Design review of a minibinder against the Buchnera aphidicola ATP synthase epsilon chain

The binder covers a patch of the Buchnera aphidicola ATP synthase epsilon chain built mainly from beta strands, where exposed hydrophobic side chains are bordered by loops bearing a phenylalanine and acidic residues. All structures and binding effects described here are computed predictions rather than measurements.

Target sequence: MNNNKVYSLNVVSFEKIIFNDFVKKIQVSGSEGELGIYPGHLQLLSLIKPGPLLILDDHDYQHVIYISGGIIEVQPTVVSILADTAIRGLDLDLNVVLDKKLKLENKISNVDCIDRNDVIQQLSCELAKLRVIEMFKNQYIKKNN

Starting binder, 63 residues: SRREIRKLLRRAEKALEKSDDPELKRQIIEAIERGDYRLLMRLVVRAFMQIARKRQRRRRRRR

The binder meets this surface with its first and third helices. Below, target residues are labelled as such, and all others belong to the binder.

Carrying R3Q and V45F, the first candidate is predicted to attach less firmly. On the first helix, Q3 reaches target Q121. On the third, F45 extends valine's contacts with target S80 and L82 to target I71, E73 and I81. The binder shifts and K7 leaves target L47 and G70, so the larger ring may not fit the original seating.

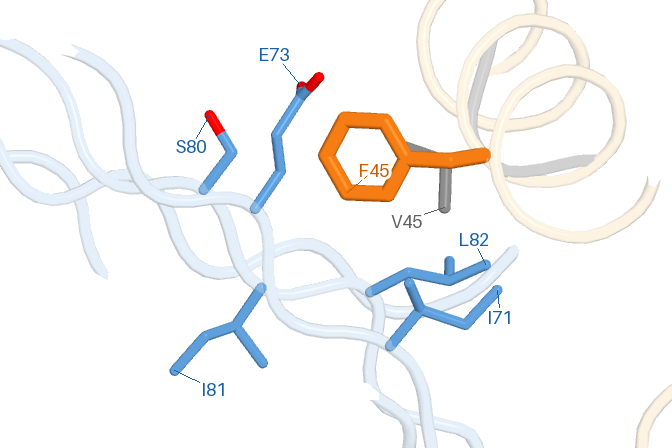
V45F near target I71, E73, S80 and L82, with the old binder laid onto the new pose, the old side chain gray, the new orange and target residues blue. These views use one predicted model apiece and draw its polar contacts as dashes; the description keeps to bonds found in a majority of the models.

As I read the prediction, E4N with A52K is a large loss for binding. In the parent sequence, E4 lies against target S46 and L47, and A52 against target K16 and I17. The candidate cannot be placed reliably, so no new contacts explain the loss.

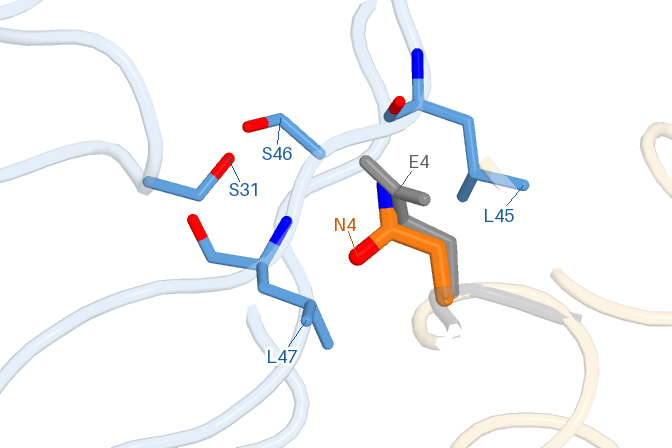
E4N, laid onto the earlier design's pose, near target L45, S46 and L47.

Engineered into the parent sequence, K14F, F48H and R53Q tighten predicted binding, and all are carried forward. Binder F14 keeps lysine's contact with target F14, plausibly as a better nonpolar partner, and adds target E15. H48 adds target V12, Q53 settles against target I17, and K18 loses its salt bridge to target E15. No single replacement can be credited.

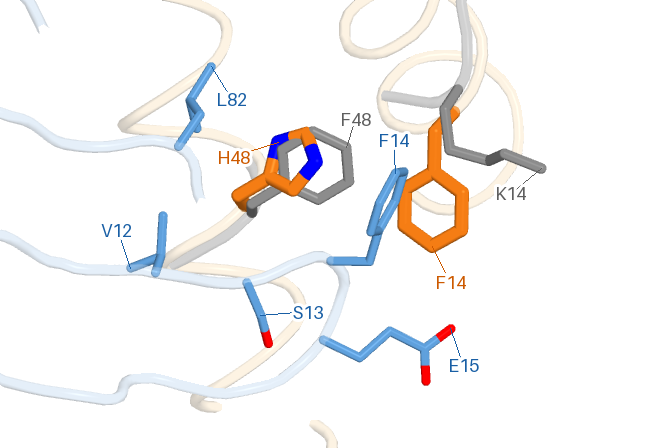
F48H and K14F beside target V12, F14 and E15.

What E4R, L8Q, I51R and R55K do to modelled binding is essentially nothing, and the parent sequence stands. R51 forms a salt bridge to target E15 and K55 preserves one, while Q8 largely withdraws from target I71 and R4 leaves target S46. Gains and losses may cancel in the shifted pose.

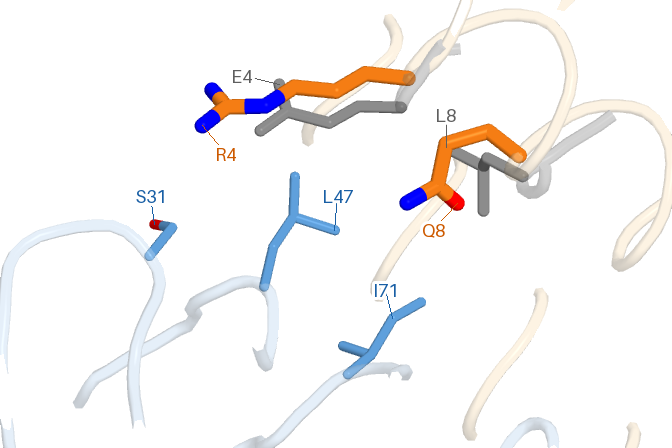
E4R and L8Q near target L47 and I71, with the old binder laid onto the new pose.

With R11M, R38G and M41Y, the binder is expected to attach far less firmly. Methionine cannot reproduce R11's salt bridge to target D84 or its hydrogen bonds to the target backbone, and tyrosine may crowd M41's site on target I71, E73 and L82. Without a dependable pose, these explanations remain guesses.

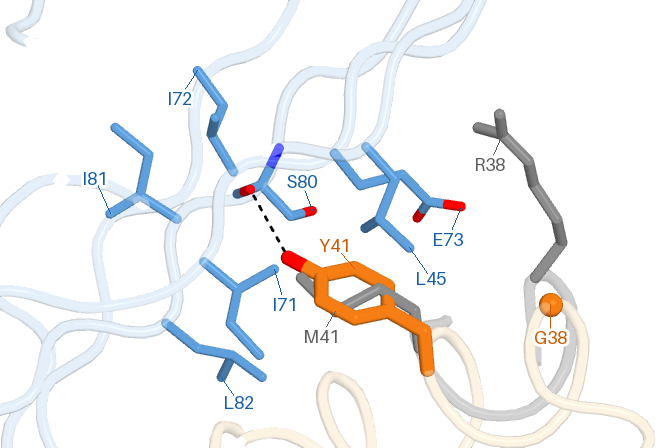
M41Y and R38G near target L45, I71, E73 and L82.

The way I see it, combining L8N, H48Y, M49N and A52Y is a loss for predicted binding. Y48 adds target L82, N49 hydrogen-bonds to target S80, and Y52 to the backbone of target S13 and F14. However, N8 mostly loses target I71 and the binder moves, which may outweigh the new bonds.

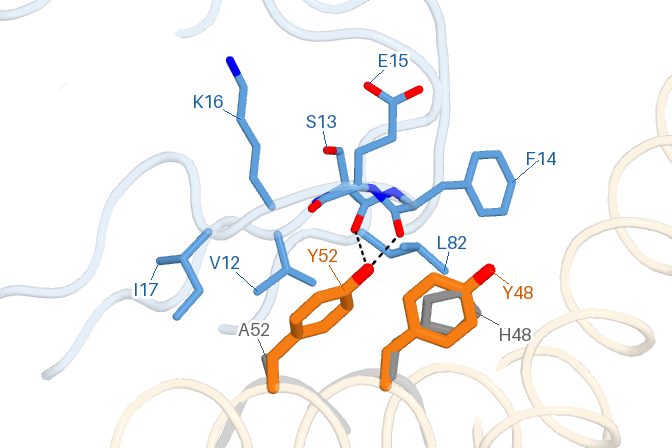
A52Y and H48Y near target V12, S13, F14 and L82, with the old binder laid onto the new pose.

Built into the parent sequence, E4P, R11Y, M41Q and Q56L strengthen computed binding and are kept. Y11 trades arginine's salt bridge for hydrogen bonds to the side chain and backbone of target D84, while resting on target F14, I71 and L82. A ring with a polar tip seems suited to this boundary. L56 gains target I17, Q41 meets target L45 and I71, and P4 only grazes target L47. In the shifted pose, R38 hydrogen-bonds to the backbone of target L45.

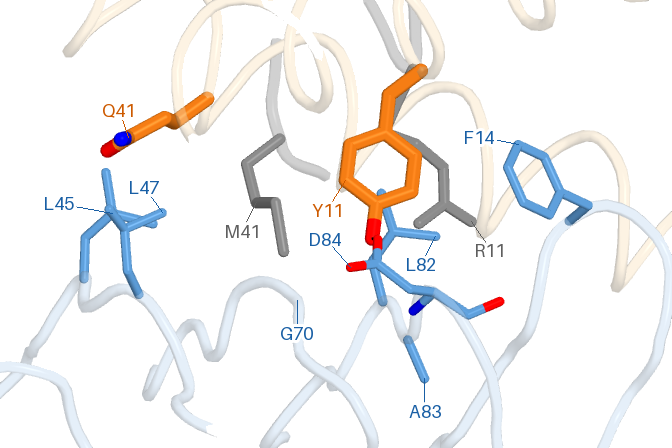
R11Y and M41Q among target F14, L45, L82 and D84.

What P4I and K7E do to predicted binding is reduce it sharply. I4 gains contact along target L45, S46 and L47, but E7 puts a negative charge near target D84, lysine's former salt-bridge partner. Repulsion probably contributes to both the loss and the altered pose.

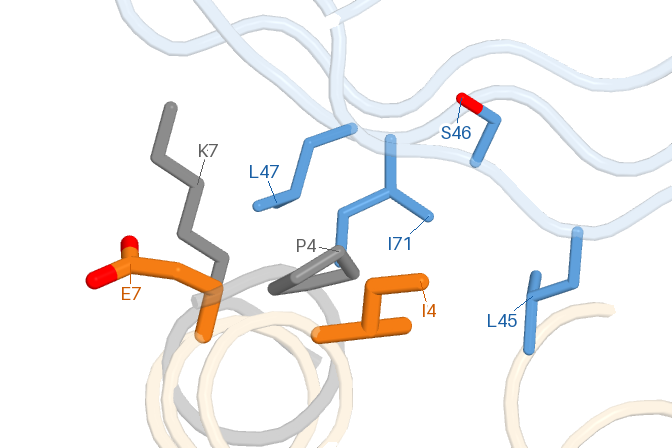
K7E and P4I near target L45, S46, L47 and I71, with the old binder laid onto the new pose.

Carrying K7I, R42Q and L56M, the binder is modelled as attaching less firmly. M56 still meets target I17, and position 42 stays marginal. I7 touches target D84 but cannot pair with its charge, making the missing salt bridge the likeliest cause.

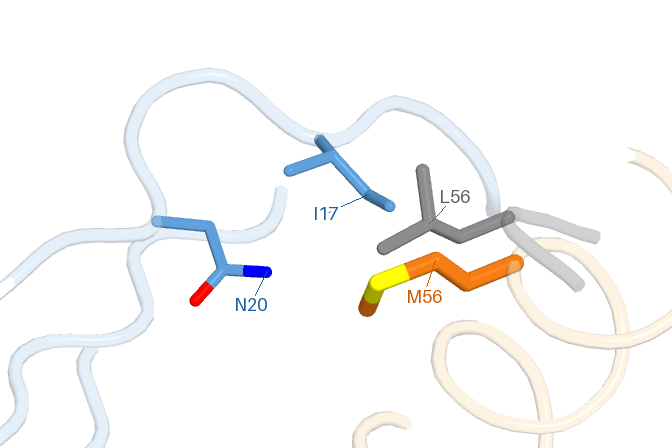
L56M beside target I17 and N20.

I read R3H, R38L and A52W as a large predicted loss. H3 exchanges a salt bridge with target D118 for a hydrogen bond to target Q121, and L38 cannot keep arginine's bond to the backbone of target L45. W52 adds target E15, but K18's salt bridge to that residue, present again in this parent sequence, disappears.

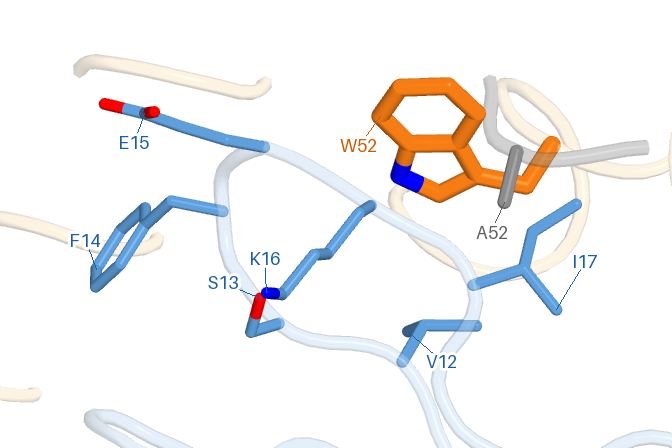
A52W beside target V12, E15 and I17.

Introduced together, R3E, F14L, R38F and R42K greatly loosen modelled binding. E3 forfeits the salt bridge to target D118, L14 loses target E15, and K42 remains peripheral. F38 spreads over target Q43, L44, L45 and E73 in a changed pose but lacks the backbone hydrogen bond. Broader contact apparently fails to compensate.

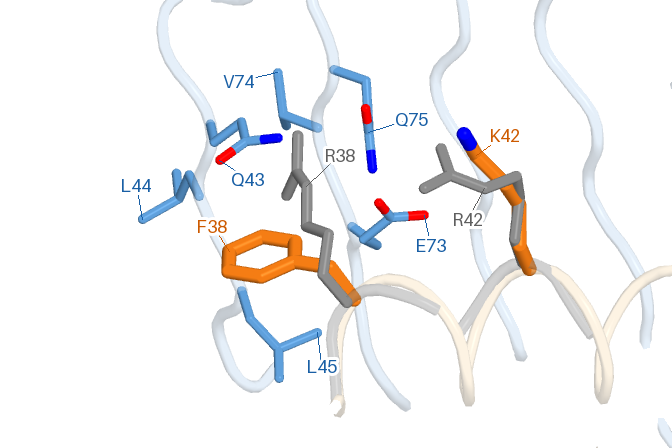
R38F and R42K near target Q43, L45, E73 and Q75, with the old binder laid onto the new pose.

The computed effect of Q41L, R42D and R55N is a steep drop in binding. As the binder shifts, position 41 moves from target L45 and I71 to target E73. D42 hydrogen-bonds to target Q75 but approaches the like charge of target E73, and N55 reduces the salt bridge with target E15 to a hydrogen bond. Both charge changes plausibly hurt.

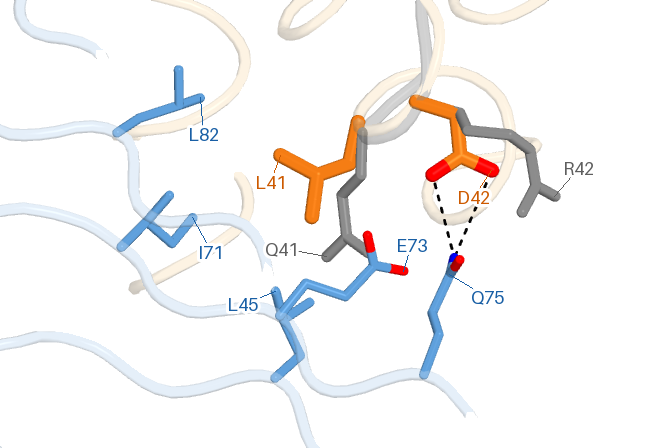
Q41L and R42D near target L45, I71, E73 and Q75, with the old binder laid onto the new pose.

Bearing R3E, P4R and F14L, the binder is predicted to hold far less firmly. R4 gains a fuller contact with target L47, but E3 gives up target D118 and finds no lasting partner. L14 loses target E15 and H48 leaves target F14, suggesting a looser fit around that loop.

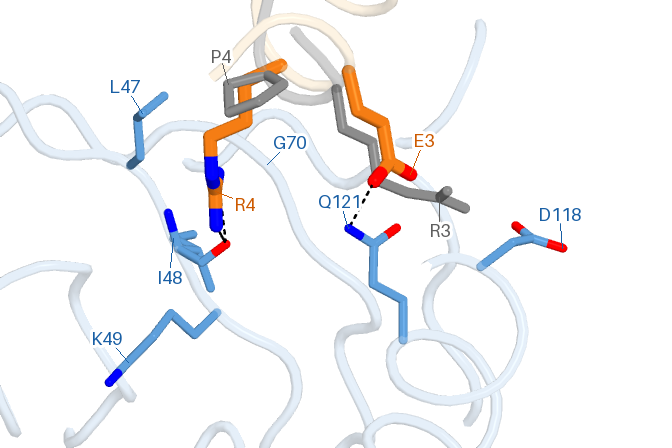
P4R and R3E near target L47, D118 and Q121.

To my eye, Q41M with V44N is a gain for predicted binding, and this candidate becomes the parent sequence. The restored methionine adds target S46 and L47 to glutamine's contacts with target L45 and I71, and L8 regains target I71. A flexible nonpolar chain plausibly suits this patch. N44, like valine, hardly reaches the target, though its contribution cannot be separated.

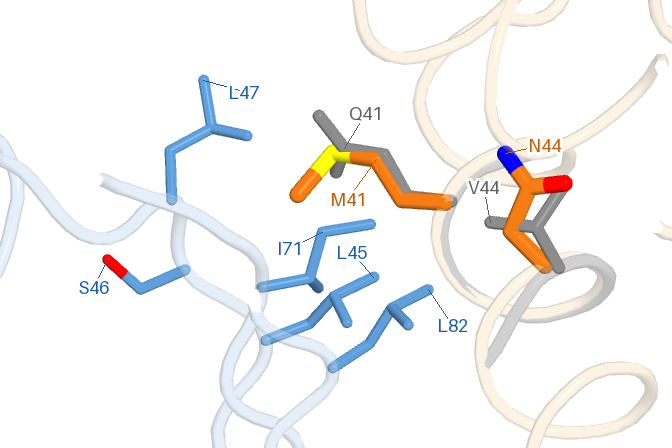
Q41M and V44N near target L45, S46, L47 and I71.

Engineered into the parent sequence, V45T, A52R and R55L severely weaken computed binding. R52 gains hydrogen bonds to the backbone of target S13 and F14, but the more polar T45 largely releases target I71, and L55 abandons the salt bridge to target E15. Those losses appear to dominate.

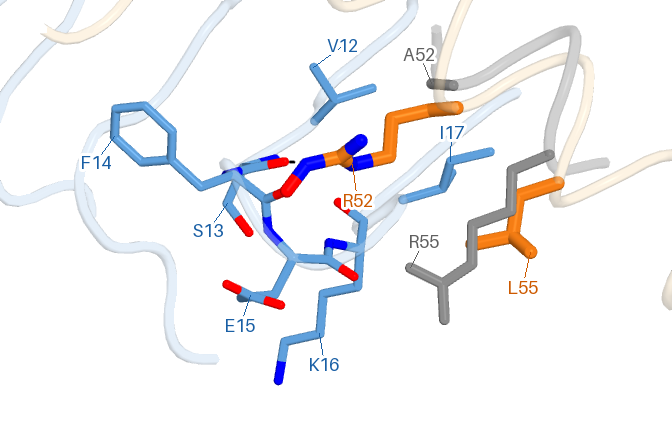
A52R and R55L beside target S13, F14 and E15.

What V45Y and R55K do to expected binding is reduce it greatly. Position 45 leaves target I71 for target N10, V12 and S80, the binder shifts, and R38 loses its backbone hydrogen bond. Since K55 retains the salt bridge to target E15, tyrosine's bulk is the stronger suspect.

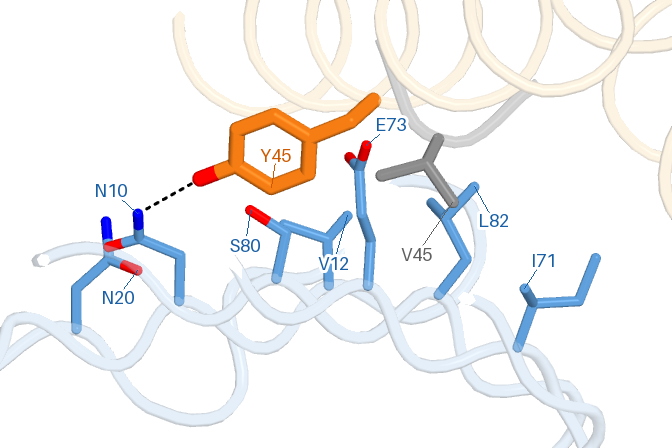
V45Y among target N10, V12, I71 and S80.

Carrying K7Y, F14Y and M49Y, the binder is predicted to attach much less firmly. Y14 hydrogen-bonds to target E15, but Y7 loses the salt bridge to target D84. In a shifted pose, Y49 leaves methionine's site on target V12, S80 and L82 for target I17 and N20, probably a poor trade despite a hydrogen bond to the latter.

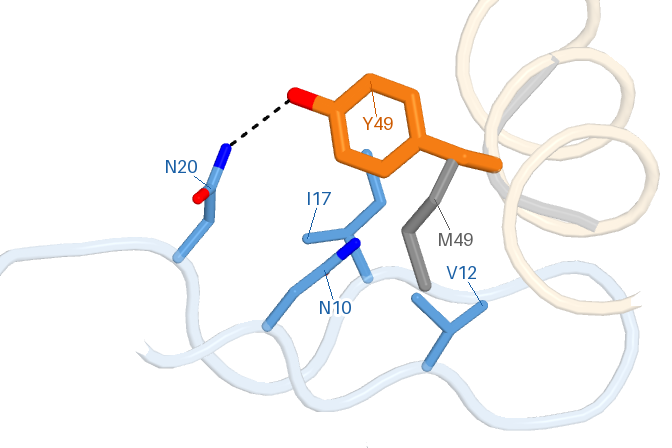
M49Y near target V12, I17 and N20, with the old binder laid onto the new pose.

The best design overall carries E4P, R11Y, K14F, V44N, F48H, R53Q and Q56L. It is predicted to bind far better than the start, with a confidently modelled interface.

Final sequence: SRRPIRKLLRYAEFALEKSDDPELKRQIIEAIERGDYRLLMRLNVRAHMQIAQKRLRRRRRRR

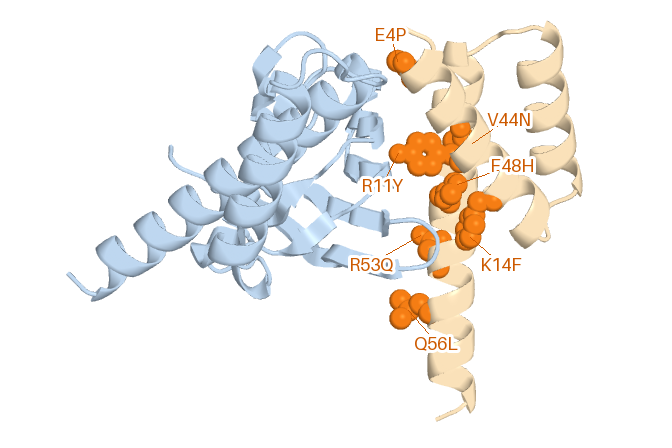
The final complex, with the target pale blue, the binder pale orange and side chains that differ from the start as orange spheres.

The predictions favor a largely nonpolar centre: L8, M41 and V45 over target I71, M49 over target V12 and L82, and A52 and L56 against target I17. Around target F14 they favor the rings of binder Y11, F14 and H48, with Y11 also hydrogen-bonding to target D84. At the rim they favor positive side chains, pairing R3 with target D118, K7 with target D84, K18 and R55 with target E15, and R38 with the backbone of target L45.

They argue against acidic residues at binder positions 3, 7 and 42, against losing the rim's positive charges, and against bulky side chains at 45 and 52, even where these add contacts. Because every candidate combines replacements, each of these preferences is an inference.